Interviewer: How does a nanobody grip a helix whose exposed alanines offer little more than methyl groups and backbone, beside a strand and scattered charges? That is the problem at this site on a putative bacterial oxidoreductase.

The target is: MSQPLSFVVLGATGGIGSELCRRLAAKGARLTIGGRNESKLAELAAELRAHAYVVDATQGDQVDRLFDEAIRVNGVIHGVAHCVGSLLLKPAHLTSDAEWSATLETNLTSAFFTVRAAARTMMRLGDL

The starting nanobody is: EVQLVESGGGLVQAGGSLRLSCVASGITLGDGMMAWYRQPPGNERDWVATILGSAQVYADSVKGRFTVSRDNAKNTLYLQMNSLEPEDTATYYCWDQRYDIWGQGTLVTVSS

Structure prediction before any mutation:
């Protein structure tokens, strides 16, 4: 008898993230979902019977805690989806340093934090 | 030992109000996800309300009548139920996500 697959989804309340969560849940997956919008998270978690945590993916410690909670609840993580992102639709000459930095944090740094947390978690499980 | 204990149920006439309490022991409530569910006689357990951080969300059947709140100093989750109808008759349960535990339930009976 196989156990249900366990997934961690960051950016779960966005358009892509929420649709992915619904499709995974329909296949019987156990979900640990993270996002910034408390109301949308609570609604999605109630709909899907998922475990939900408020996470700012640009904060590495919050991403780490999400993975720690997923392991505590499910024992294992089989897959990770990083659905965090934003578009900066501005001409380059009108884009401030702060706007550029925020774009990098949201789109690049957050992805690194997710990959790093996944890798650390998989290494710990492999050592056990 | 982590426990949730509901109280405040009872018999009330339609149109009345009750406040349910869910006292946690063995843990400190924070801003994590907690929820109220109810099980009408002979039926499945239905979702009622969820609190997560500062957000509260409700099932359509109870919006505007029920309010979920949390008092961390008292380690207690509340469900304020107003304008009660006979269809609200059920055993009400609280649930804590972090420990995946349920209370024993408290019976609410609404008479016409």
């Amino acid at each position: 008898m196989s156990q249900p697959l366990s997934f961690v989804v960051l950016g779960a309340t966005g358009g892509i993230g929420s649709e992915l969560c619904r499709r995974l849940a329909a296949k019987g997956a156990r979900l640990t979902i993270g996002g910034r919008n408390e109301s949308k998270l609570a609604e999605l978690a109630a709909e899907l019977r998922a475990h939900a945590y408020v996470v700012d993916a640009t904060q590495g410690d919050q991403v780490d805690r999400l993975f720690d909670e997923a392991i505590r609840v499910n024992g294992v993580i089989h897959g990770v989806a990083h659905c965090v992102g934003s578009l900066l639709l501005k001409p380059a000459h009108l884009t401030s340093d702060a706007e550029w930095s925020a774009t990098l944090e949201t789109n690049l740094t957050s992805a690194f934090f997710t990959v790093r947390a996944a890798a650390r978690t998989m290494m710990r499980l492999g050592d056990l | 030992e982590v426990q949730l204990v509901e109280s405040g149920g009872g018999l009330v006439q339609a149109g009345g109000s009750l406040r349910l309490s869910c006292v946690a022991s063995g843990i400190t409530l924070g801003d994590g996800m907690m929820a109220w569910y109810r099980q009408p006689p002979g039926n499945e357990r239905d979702w009622v309300a969820t609190i997560l951080g500062s957000a509260q969300v409700y099932a359509d059947s109870v919006k505007g009548r029920f309010t979920v709140s949390r008092d961390n100093a008292k380690n207690t989750l509340y469900l304020q139920m107003n304008s009660l109808e006979p269809e609200d008759t059920a055993t009400y349960y609280c649930w804590d996500q972090r420990y995946d535990i349920w209370g024993q339930g408290t019976l609410v009976t609404v008479s016409s």

Designer: It has to match both shallow nonpolar surface and polar edges. All structures and binding effects here come from computation, not measurement.

Interviewer: The first variant makes binder changes M33→Y, L52→M and Q97→D. Originally, M33 touches target A45 and A52, L52 touches target L41, A42 and V54, and Q97 lies against target H51 and A52, hydrogen-bonding to the latter's backbone. Is binding preserved?

Designer: No, predicted binding is reduced. Y33 and M52 keep the same partners, while D97 gains a hydrogen bond to target H51 and keeps the backbone bond but loses packing on target A52. No single change can be blamed.

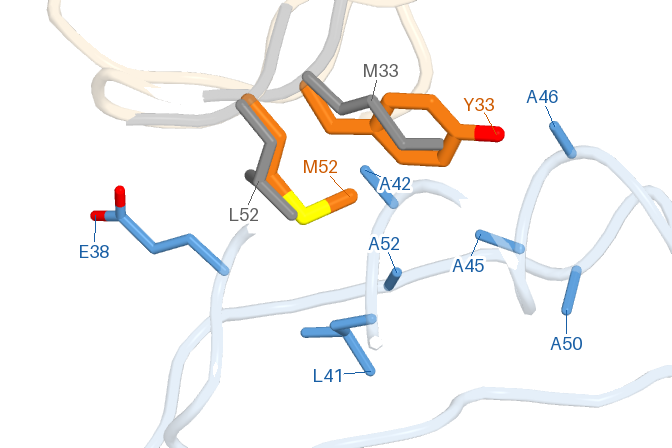
Binder L52→M and M33→Y near target L41, A42, A45 and A52, with old side chains gray, new ones orange and target residues blue. Only one of the repeated predictions is pictured each time, with dashes for its possible hydrogen bonds; the description keeps to bonds found in a majority of the models.

Interviewer: What would you expect from M33→I, replacing the methionine that rests on target A45 and A52?

Designer: Probably much weaker binding. Isoleucine touches only target A52, perhaps because its shorter, branched side chain cannot span strand and helix.

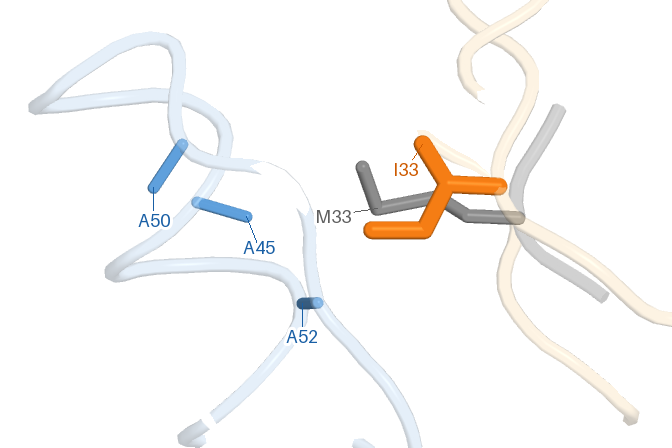
Binder M33→I beside target A45, A50 and A52.

Interviewer: Binder G32 has no steady partner, V57 touches target A42 and E43, and R98 makes a backbone hydrogen bond with target R72. Explain what G32→H, V57→T and R98→P do together.

Designer: They severely impair predicted binding. The nanobody has no reliable placement, so contacts cannot tell us why.

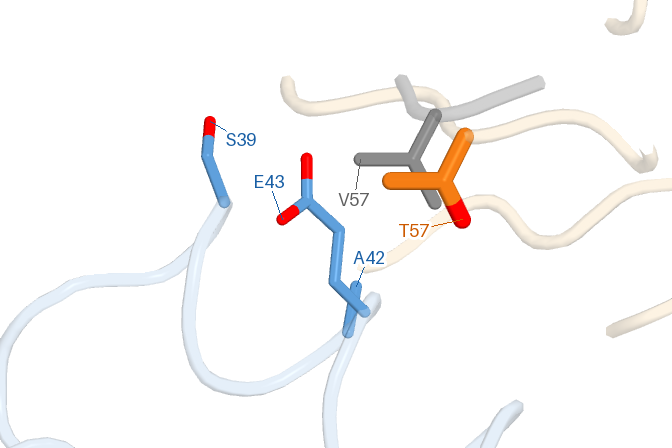
Binder V57→T beside target S39, A42 and E43.

Interviewer: Should I expect M33→Y alone, at that contact with target A45 and A52, to boost binding?

Designer: No, expect essentially no difference. Tyrosine keeps both partners, adds target A42 and hydrogen-bonds to the backbone of target A46. The cost of taking its hydroxyl out of water may offset those gains.

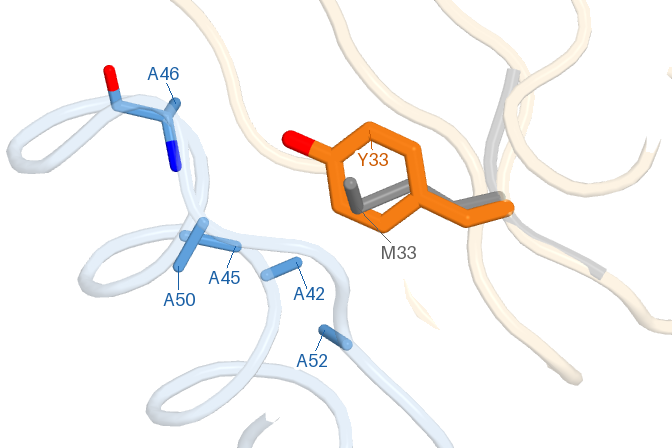
Binder M33→Y among target A42, A45, A46 and A52.

Interviewer: Is binding preserved with M33→S and L52→N, replacing the side chains that cover target A45, A52, L41, A42 and V54?

Designer: No, it is predicted to fall sharply, and no dependable complex emerges. Small polar groups probably cover this nonpolar patch poorly.

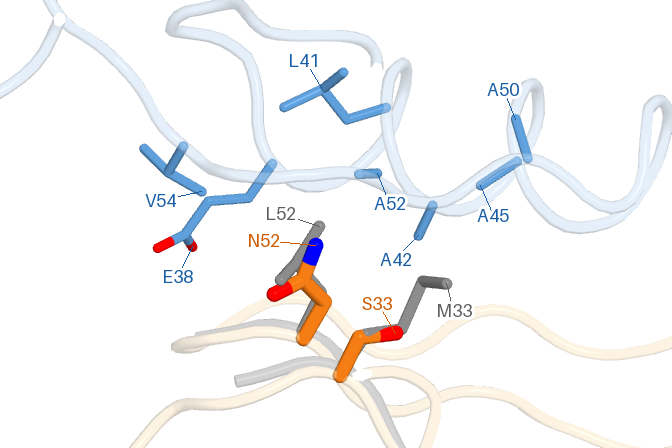
Binder L52→N and M33→S, overlaid on the earlier design's placement, near target L41, A42, A45, A52 and V54.

Interviewer: And what would you expect of L52→Y, where leucine meets target L41, A42 and V54?

Designer: Probably weaker binding. Tyrosine lies along target A52, Y53 and V54, hydrogen-bonding to the V54 backbone, while binder M33 picks up target A42. Position 52 loses its hold on the helix, which the new strand contacts apparently cannot repay.

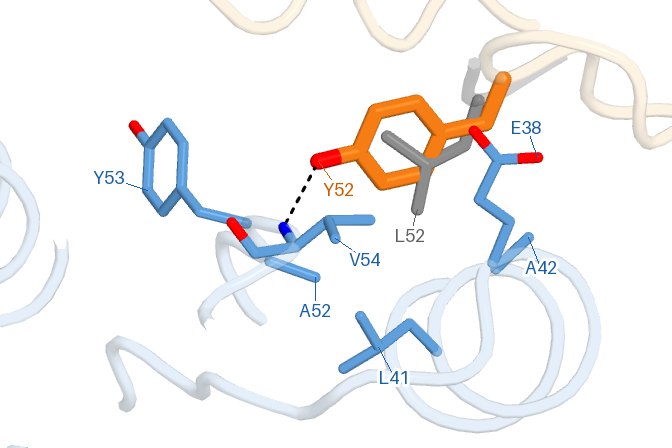
Binder L52→Y with target L41, A42, A52, Y53 and V54.

Interviewer: Explain what M33→Y does with Q97→D, given that methionine touches target A45 and A52, and glutamine target H51 and A52.

Designer: The pair impairs modelled binding. Y33 keeps methionine's partners, and D97 again bonds to target H51 and the A52 backbone while losing packing. Since tyrosine alone is neutral, aspartate looks costly in this setting. The starting nanobody remains the best design so far.

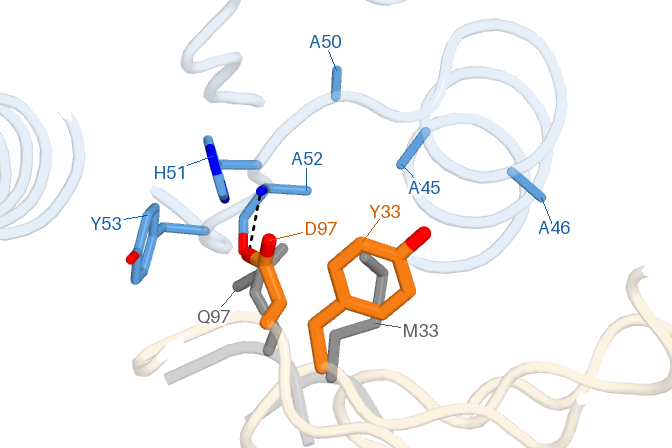
Binder Q97→D and M33→Y near target A45, H51 and A52.

Interviewer: Should I expect a boost from L52→S, at the contact with target L41, A42 and V54?

Designer: No, expect a steep decline, with no convincing bound arrangement. Serine is probably too short and polar to fill the space between helix and strand.

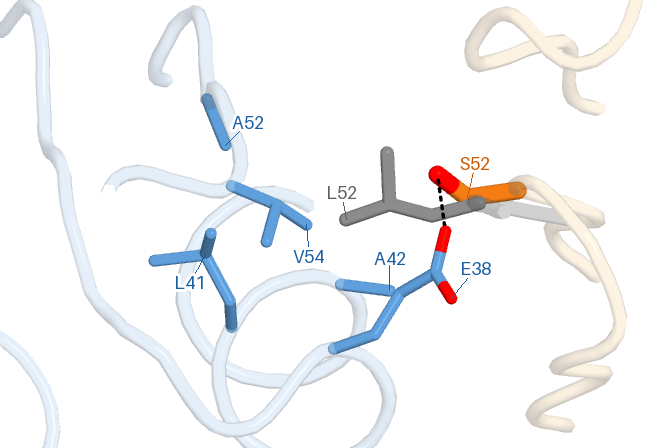
Binder L52→S facing target L41, A42 and V54.

Interviewer: In the binder's CDR3 loop, Q97 engages target H51 and A52, R98 bonds to target R72, and D100 has no lasting contact. Is binding preserved with Q97→D, R98→Q and D100→Q?

Designer: Preserved and improved, by prediction, making this the best design so far. D97 bonds to target H51 and the A52 backbone, Q98 keeps the backbone bond to target R72, and Q100 settles against target V73. That added contact may help, as may removing a positive charge near the target arginine. All three changes carry forward.

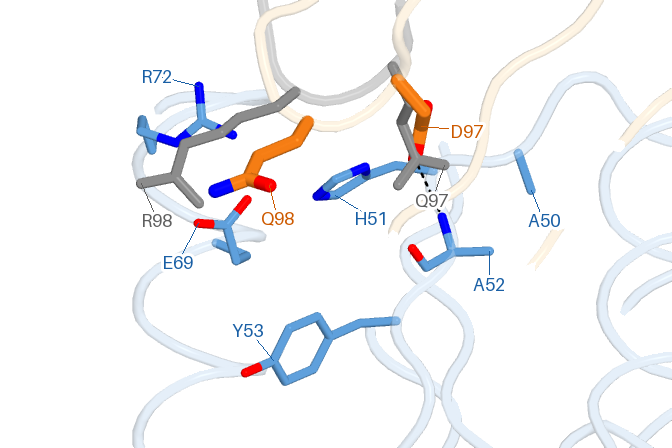
Binder Q97→D and R98→Q near target H51, A52 and R72.

Interviewer: What would you expect from Q98→P, given that glutamine's backbone bond to target R72?

Designer: Probably little or nothing. The bond survives, suggesting it needs no particular side chain, and binder W102 now touches target R49. Q98 stays.

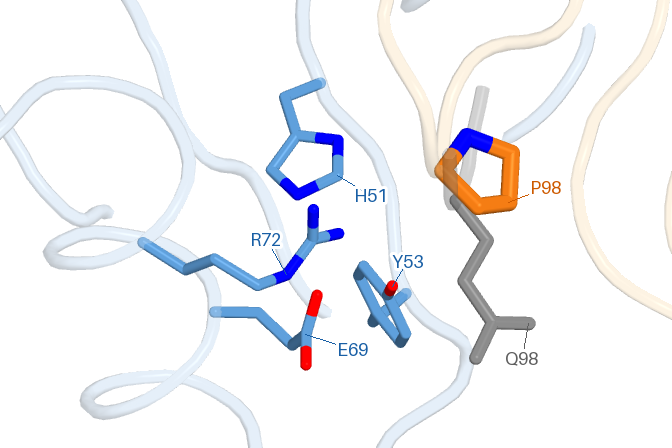
Binder Q98→P near target H51, Y53 and R72.

Interviewer: Binder L52 sits on target L41, A42 and V54, Q98 bonds to target R72, and Y99 grazes that arginine. Explain what L52→W, Q98→N and Y99→Q do.

Designer: They greatly impair computed binding, leaving the nanobody's position uncertain. Tryptophan may be too bulky here, though the loop changes could also contribute.

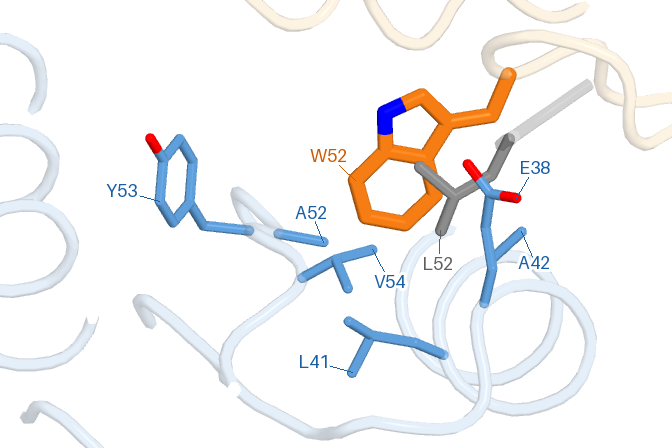
Binder L52→W beside target L41, A42 and V54.

Interviewer: With binder Q98 and Y99 at target R72, and Q100 on target V73, should I expect Q98→P, Y99→N and Q100→D to boost binding?

Designer: No, expect a decline. P98 loses the backbone bond and only brushes target Y53 and V73, and N99 has no stable partner. D100 forms a salt bridge with target R30 and touches target H51, apparently too little compensation.

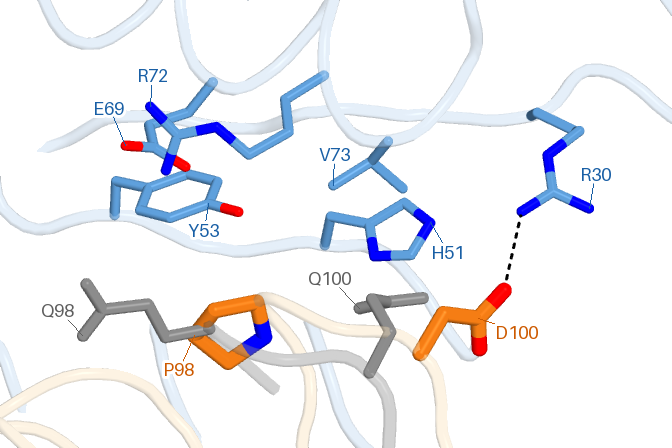
Binder Q98→P and Q100→D near target R30, H51, R72 and V73.

Interviewer: Binder M33 still covers target A45 and A52, and L52 target L41, A42 and V54. Is binding preserved with M33→Y and L52→M on the best design so far?

Designer: Yes, and predicted to improve, so both are kept. They retain those partners, and Y33 bonds to the backbone of target A50. Elsewhere, binder D31 gains a salt bridge with target R65, T50 touches target A42, and A55 makes a backbone bond with target E38. This variant differs from the first only by Q98 and Q100, so the surrounding sequence seems to matter.

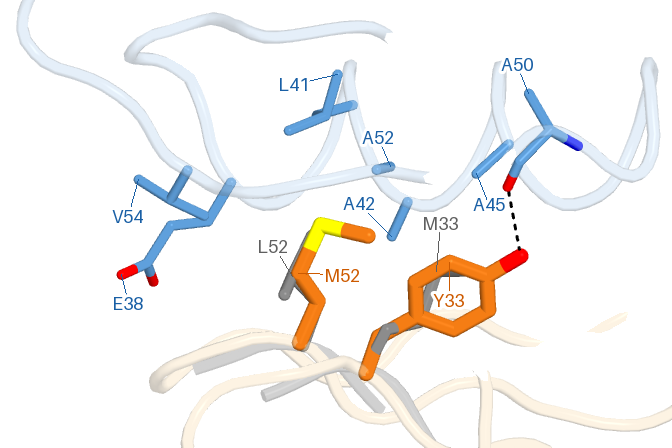
Binder L52→M and M33→Y among target L41, A42, A45, A50, A52 and V54.

Interviewer: What would you expect from Q100→D alone, where glutamine rests on target V73?

Designer: Probably far weaker binding, with no trustworthy docking. A charged carboxylate may suit the valine's neighborhood less than a neutral amide does. Earlier designs do dock with D100, so the penalty likely depends on context.

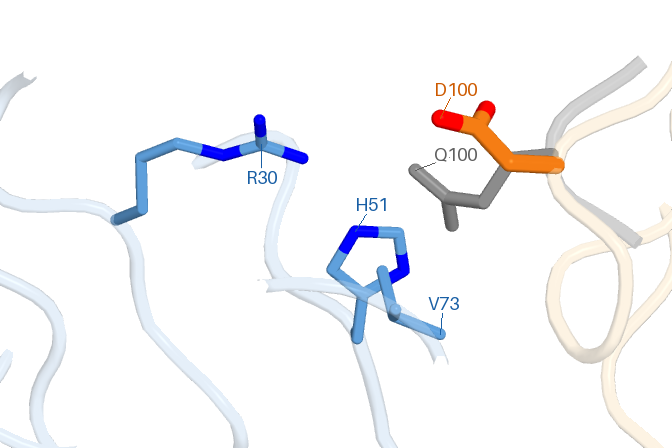
Binder Q100→D near target R30, H51 and V73.

Interviewer: Binder D31 pairs with target R65 and touches target Y53, G32 skims that tyrosine, and T50 meets target A42. Explain what D31→Y, G32→N and T50→N do.

Designer: They badly impair predicted binding, and no clear complex forms. Losing the salt bridge or glycine's flexibility could matter, but the effects cannot be separated.

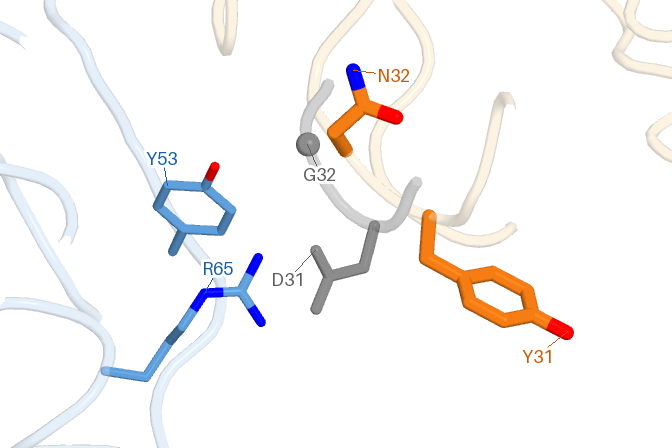
Binder D31→Y and G32→N, superimposed on the earlier design's placement, beside target Y53 and R65.

Interviewer: Should I expect T50→P, at that contact with target A42, to boost binding?

Designer: Yes, a boost is predicted, and proline is kept. It touches target A42 and A46, its nonpolar ring plausibly suiting their methyl groups. Binder Y33 and Y37 now both bond to the backbone of target A46, and Y33 also packs there. Y33 gives up target A50 and A52, and binder D31 loses its salt bridge.

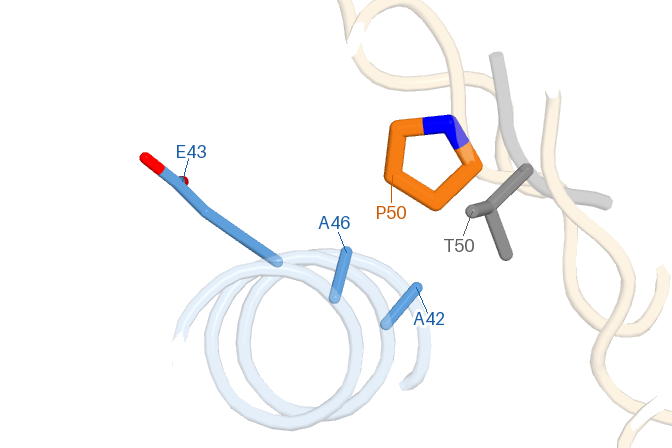
Binder T50→P beside target A42, E43 and A46.

Interviewer: Binder M52 covers target L41, A42 and V54, while G53 just reaches target E38. Is binding preserved with M52→N and G53→E?

Designer: No, it is greatly reduced in the prediction, which finds no settled arrangement. Asparagine probably sacrifices nonpolar packing, and glutamate may repel target E38.

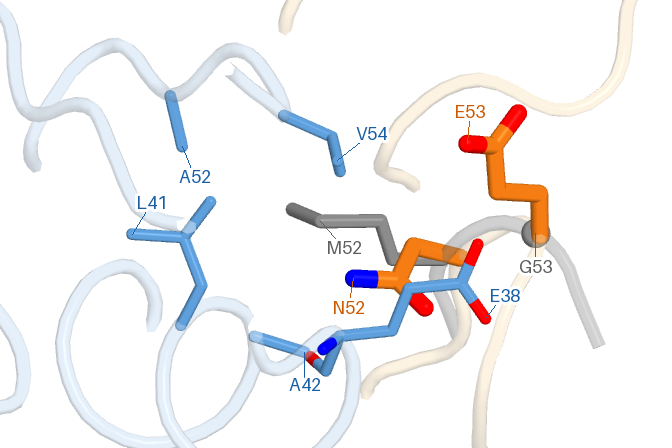
Binder M52→N and G53→E near target E38, L41, A42 and V54.

Interviewer: Which design is best overall?

Designer: The one carrying M33→Y, T50→P, L52→M, Q97→D, R98→Q and D100→Q. It is predicted to bind far better than the start, with a confidently modelled interface.

Its sequence is: EVQLVESGGGLVQAGGSLRLSCVASGITLGDGYMAWYRQPPGNERDWVAPIMGSAQVYADSVKGRFTVSRDNAKNTLYLQMNSLEPEDTATYYCWDDQYQIWGQGTLVTVSS

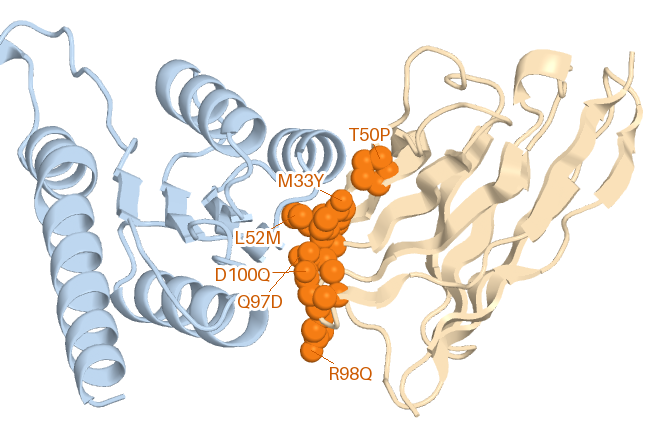
The whole final complex, with the target pale blue, the binder pale orange and side chains that differ from the start as orange spheres.

Interviewer: What does this target want from a binder?

Designer: The predictions favor nonpolar cover for the helix, with hydrogen bonds to its backbone. On the binder, that means leucine or methionine at 52 against target L41, A42 and V54, proline at 50, and a long side chain at 33, with Y33 and Y37 bonding to target A46. Binder W47, A55 and V57 extend the cover, and S54 bonds to target E38. In CDR3, they favor D97, Q98 and Q100 as a set, meeting target H51, A52, R72 and V73.

They disfavor small polar residues or large aromatics at binder position 52, isoleucine at 33, and a return to aspartate at 100. An extra hydrogen bond or salt bridge is no assurance of better predicted binding, especially when existing packing is lost.